# Recognizing an acyl dehydratase with a minibinder

The site on this acyl dehydratase from Paenochrobactrum posed a problem of mixed chemistry. Aromatic and aliphatic side chains lay among charged residues and loops with exposed backbone groups. A binder had to cover the nonpolar surface while compensating any polar groups it cut off from water.

The target sequence was: MSIIDDMLNKEVILGSFTFTQENIIEFARQFDPQYFHVDPDAAKDSLFGNLCASGWHSASVWMKLNIKSLEREVGEMLAKGETPPVFGPSPGFTNLVWTRPVFAGDTLTYTRTVTSVRALESKPGWSMITMLCTARDEKNEEILRFENAAMIKLP

The starting minibinder, 83 residues long, was: MFKLDPDIEDMQDIAALFLFSAEGFSDEEFEELWDEYADPDVLSPDMRKALLLIHRKGFKGLTEEEIEEIREVFRKFPKKFGI

All structures and effects on binding described here were computed, and none was tested by experiment. Each variant was made from and compared with the baseline, the best design up to that point.

## The binder's loops and their flanking helices

The first variant combined S21L and F77G, and its predicted binding was far weaker. In the start, binder S21 had hydrogen-bonded to the backbone of target F87, while binder F77 lay against target W56 and F93. Leucine lacks the hydroxyl and glycine lacks the ring, so either loss could have mattered. The variant could not be placed reliably on the target, and the start remained the baseline.

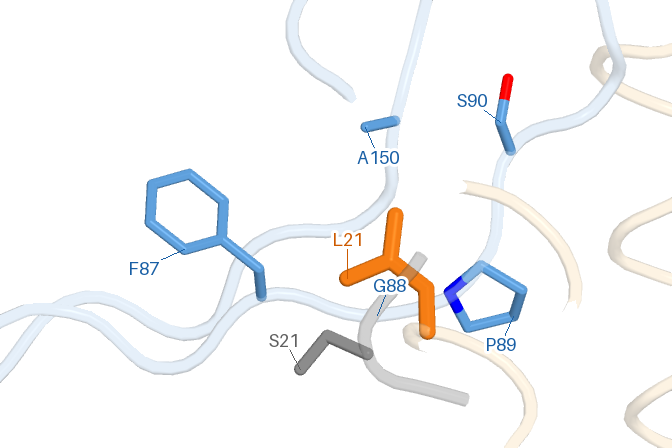
S21L is overlaid on the earlier pose near target F87, P89 and S90, with the old side chain gray, the new one orange and target residues blue. These views use one predicted model apiece and draw its polar contacts as dashes; a bond that most other predictions lack is treated as absent in the text.

D7N with F81D was far inferior by the score and was dropped. Both lay in binder loops, where D7 had only grazed target Q30 and F81 had no consistent partner. No dependable pose emerged, and the sparse original contacts did not explain the decline.

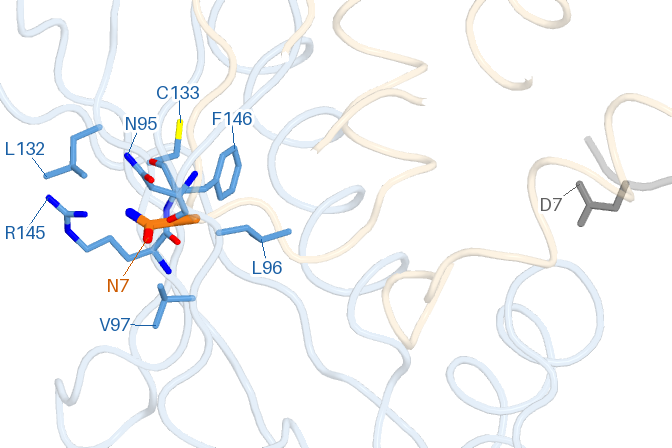
D7N is superimposed on the earlier pose, with target N95, L96, V97 and F146 among the residues drawn.

Pairing L17N with R75W also made predicted binding much weaker, leaving the baseline unchanged. L17, in binder helix 1, had rested on target M63 and F93. R75, in helix 4, had hydrogen-bonded to the backbone of target R29 and Q30. The new pose was uncertain, but asparagine plausibly suited the nonpolar patch poorly, and tryptophan was unlikely to reproduce arginine's bonds.

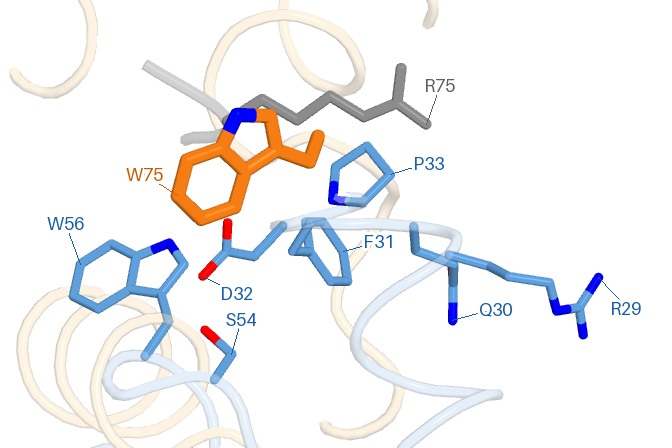
R75W is laid onto the earlier pose beside target R29, Q30, F31 and P33.

## The target's aromatic patch and the helix beside it

P78F was superior by the score and entered the baseline. The proline, in the binder's C-terminal loop, had touched target D32 and W56. Phenylalanine kept both and reached target F31, suggesting a benefit from covering more aromatic surface. Elsewhere, binder L17 gained target F146 but lost its backbone hydrogen bond to target S90.

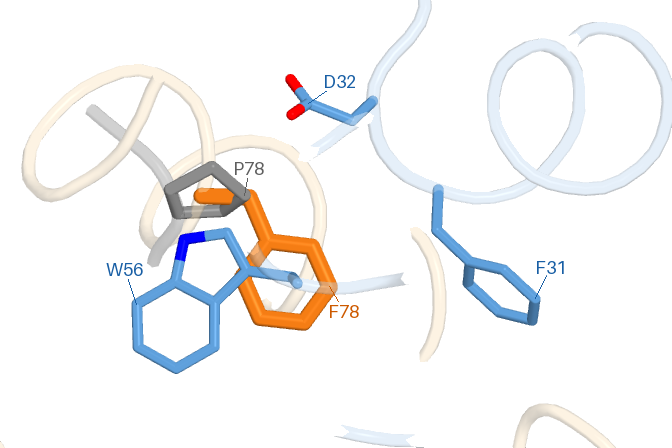
P78F is shown with target F31, D32 and W56.

Y37D together with F78V gave far weaker predicted binding and was set aside. In binder helix 2, Y37 had covered target P91 and M128 and hydrogen-bonded to target R118. Aspartate formed a salt bridge with that arginine but lost the methionine. Binder V78 retained the phenylalanine's partners and added a backbone hydrogen bond to target W56. The new polar contacts apparently did not compensate for removing the rings.

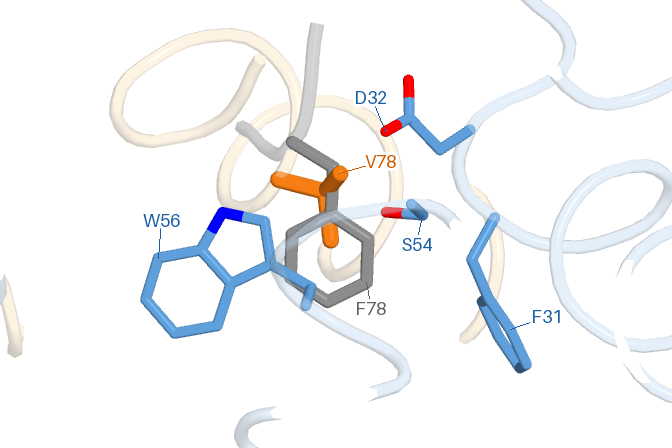
F78V appears beside target F31, D32, S54 and W56.

With D13A, predicted binding became stronger, and the edit was kept. The aspartate in binder helix 1 had formed a salt bridge with target K64. Alanine gave this up, stayed against target S60 and K64, and added M63, while binder L4 settled onto target K64, I67 and K68. A methyl group probably fitted this helix face better than a carboxylate, which is costly to strip of water.

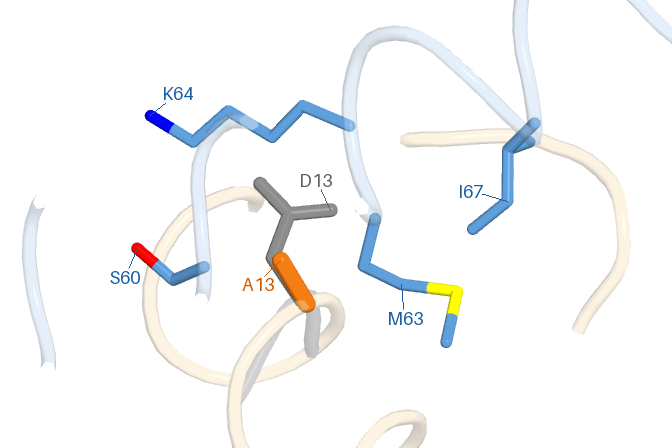
D13A is shown with target S60, M63, K64 and I67.

The variant carrying A13H and F78W was much inferior by the score and was discarded. Binder H13 kept only target K64, and binder L4 lost target K64 and K68, consistent with crowding where alanine had fitted. Binder W78 hydrogen-bonded to target D32 and reached L96 and W98, but left F31. Either enlargement could have been responsible.

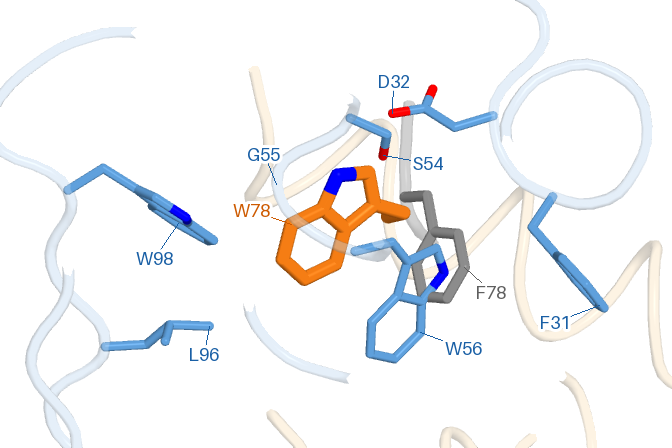
F78W is drawn among target F31, D32, W56, L96 and W98.

## Helix 1 and the ends of the binder

K3E left predicted binding essentially unchanged and was not adopted. Both lysine and glutamate at this binder loop position merely brushed target E71, which may explain why reversing the charge mattered so little. A salt bridge also appeared between binder E36 and target R118, without evident benefit.

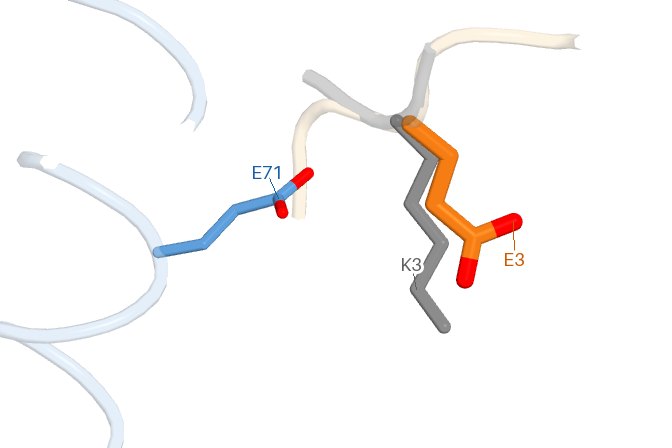
K3E is shown near target E71.

L17I was inferior by the score, so leucine stayed. Binder L17 had contacted target A59, S60, M63 and F146, whereas isoleucine kept only M63 of these. Its backbone hydrogen bond also moved from target F93 to S90. Because the side chains are isomers, shape was the likely cause: branching next to the backbone seemed to limit reach into the pocket.

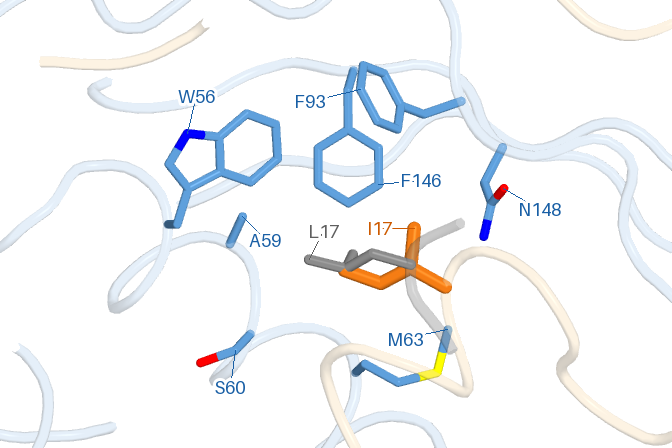
L17I appears with target A59, S60, M63, F93 and F146.

F2W combined with I83Q was about level with the baseline by the score, and neither was retained. Binder F2 had skimmed target I67 and E71, while tryptophan lay against I67 and F87. At the other end, binder Q83 kept target H37 and W98 and gained F48, but lost a backbone hydrogen bond to G55. The termini may have been tolerant, or the effects may have cancelled.

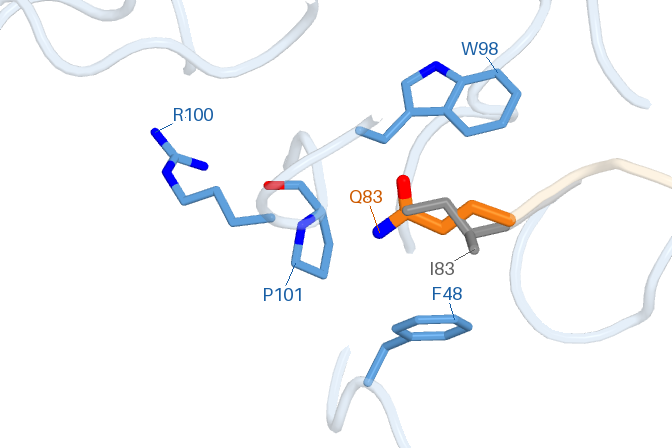
I83Q is shown with target F48, W98, R100 and P101.

Predicted binding was far weaker for D10Y with I14E, and the baseline stood. Both helix 1 residues had leaned on target F27 and F31, and binder D10 had also paired with target K64. The variant had no trustworthy pose. Losing that salt bridge, adding bulk and placing a charge against aromatic rings were all plausible penalties.

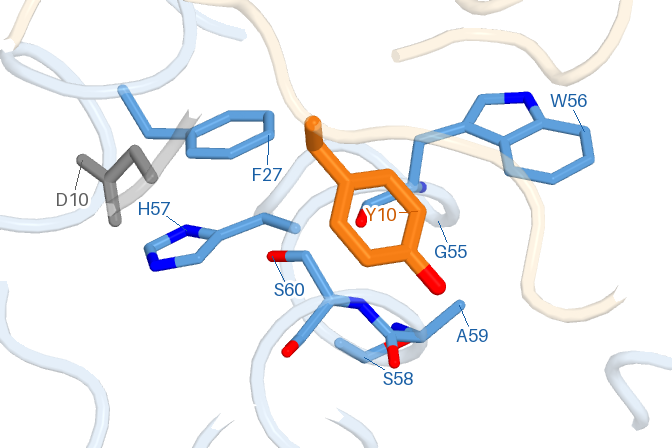
D10Y is overlaid on the earlier pose with target F27, W56, H57 and S60.

## The C-terminal loop and the helix 2 face

The double edit F77L and F78L proved far inferior by the score and was rejected. Binder F77 had touched target W56, but L77 found no lasting partner. Binder L78 held target W56 while losing F31 and D32. Hydrophobicity alone seemed insufficient here, perhaps because leucine lacks a ring's broad face.

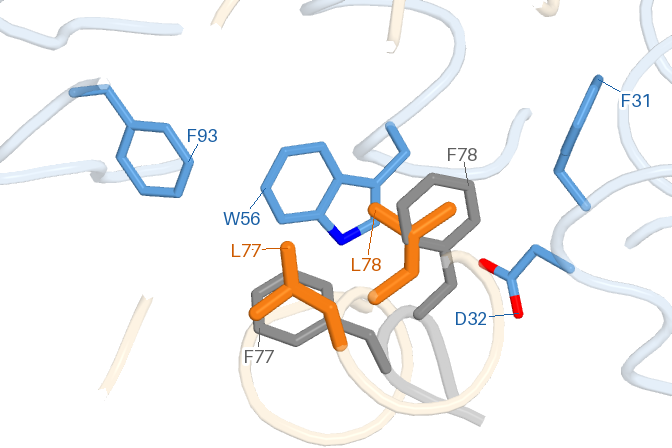
F77L and F78L are drawn with target F31, D32, W56 and F93.

F30I with F78P gave stronger predicted binding and became the baseline. In helix 2, binder I30 touched target P89 as phenylalanine had. The restored binder P78 kept target W56 but gave up F31 and D32. Meanwhile binder L17, F18 and L19 gained target F93, W56 and P89, respectively. Since phenylalanine had earlier beaten proline at position 78, either F30I outweighed the reversal or the preference depended on the surrounding sequence.

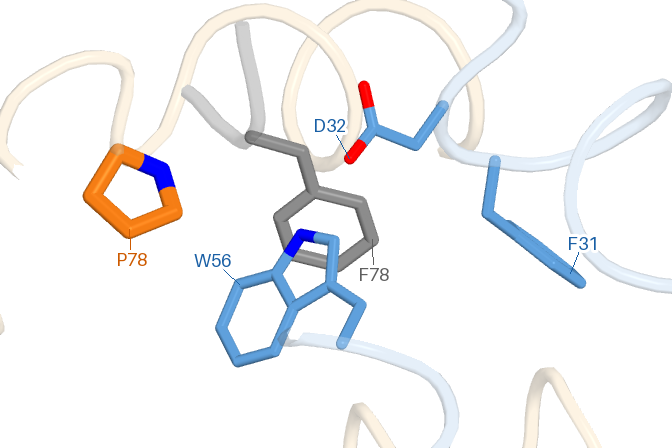
F78P is shown beside target F31, D32 and W56.

S21W and Y37V together were inferior by the score and were not carried forward. Binder W21 extended the serine's contact with target F87 to L70 and G88. Binder V37 kept target P91 but lost the tyrosine's reach to L120 and M128, and binder L19 lost its backbone hydrogen bond to target S90. Reduced coverage or a displaced loop could have accounted for the result.

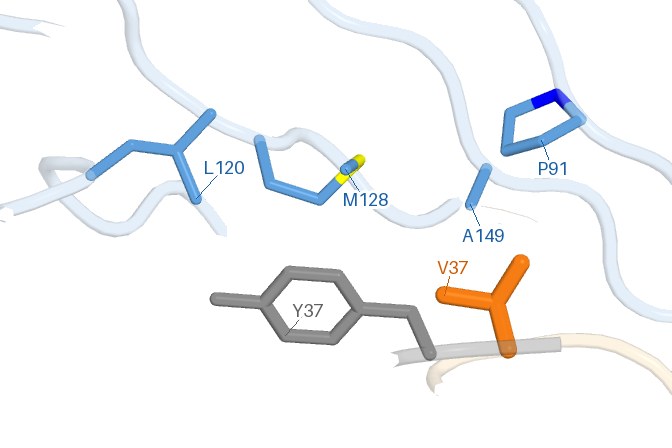
Y37V appears with target P91, L120, M128 and A149.

## Where helix 1 meets the target's strands

F20H with R71K was superior by the score, and both edits joined the baseline. Binder F20, just beyond helix 1, had lain against target M63, L70 and F87. Histidine instead contacted target S90 and A150 and hydrogen-bonded to N148. In helix 4, binder R71 had rested on target Q30 and F31; lysine kept F31 and hydrogen-bonded to Q30. Both edits supplied a partner for a polar group, although their contributions could not be separated.

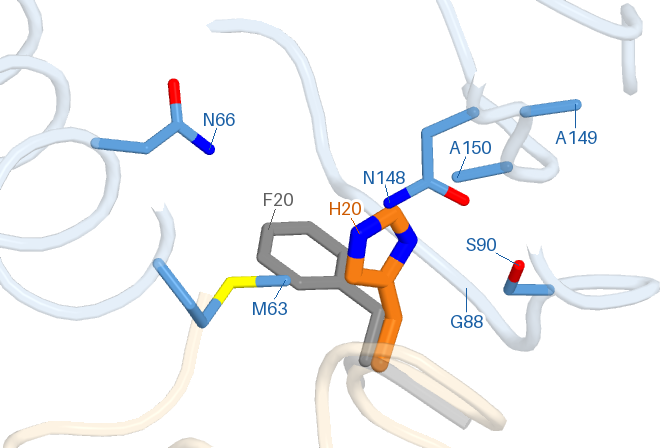
F20H is shown with target M63, S90, N148 and A150.

S21A made predicted binding weaker, so serine remained. Binder S21 had only lightly touched target F87, G88 and P89, whereas alanine sat against F87 and made a backbone hydrogen bond to G88. These local gains did not explain the outcome. Losses elsewhere, including the salt bridge from binder K79 to target D32, may have counted for more.

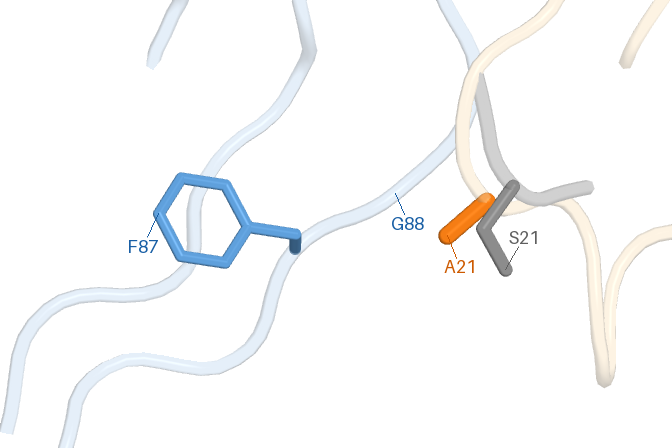
S21A is drawn beside target F87 and G88.

For L17V with K79M, predicted binding was far weaker, and neither edit was kept. Binder V17 retained target M63 and F93 but lost W56, A59 and F146, echoing the reduced reach of isoleucine. In the C-terminal loop, binder M79 lost the lysine's salt bridge to target D32 and its contact with W98. Both changes could have contributed.

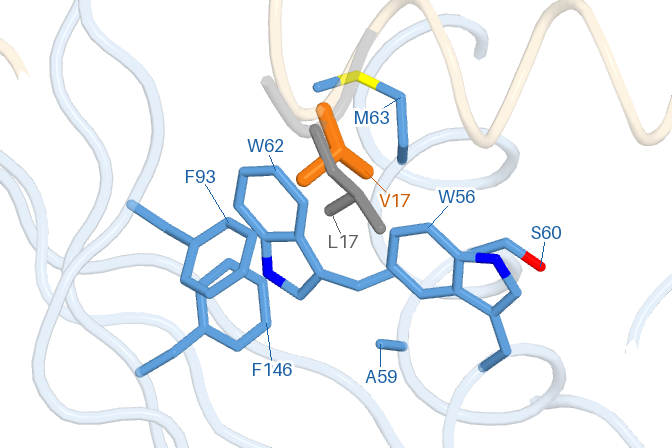
L17V appears among target W56, A59, M63, F93 and F146.

## The interface as a whole

The best design carried D13A, F20H, F30I and R71K, with proline again at position 78. It was far superior to the start by the score, and its interface was modeled with confidence.

Its sequence was: MFKLDPDIEDMQAIAALFLHSAEGFSDEEIEELWDEYADPDVLSPDMRKALLLIHRKGFKGLTEEEIEEIKEVFRKFPKKFGI

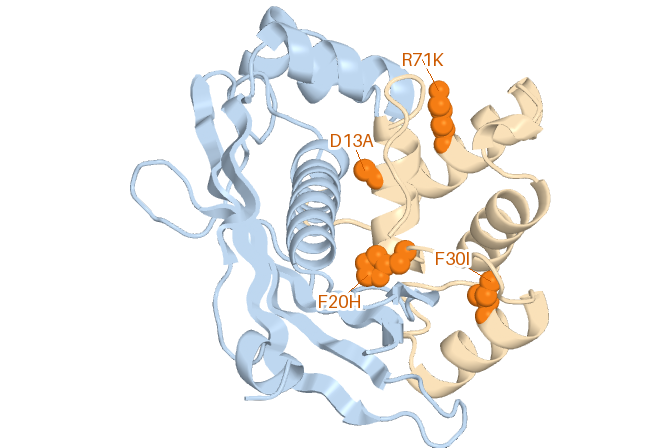
The final complex is shown with the target pale blue, the binder pale orange and side chains that differ from the start as orange spheres.

The predictions favored a binder with a closely fitting nonpolar face on helix 1. Single edits supported a small alanine at binder position 13, against target S60, M63 and K64, and leucine at 17, reaching toward target F146. Binder I14 and F18 covered neighboring aromatic residues, while the backbones of binder F18 and L19 bonded to target G92 and S90.

Around this core, the predictions preferred serine to alanine at binder position 21. Paired edits gave less direct support for aromatic rings at binder positions 37 and 77, isoleucine at 30, hydrogen-bonding side chains at 20, 71 and 75, and lysine at 79 opposite target D32. Binder position 78 accommodated phenylalanine or proline, depending on context. The changes to avoid were branching next to the backbone at 17, a carboxylate at 13 and, more tentatively, bulk at 13, polar groups at 14 or 17, and loss of the rings at 37 and 77.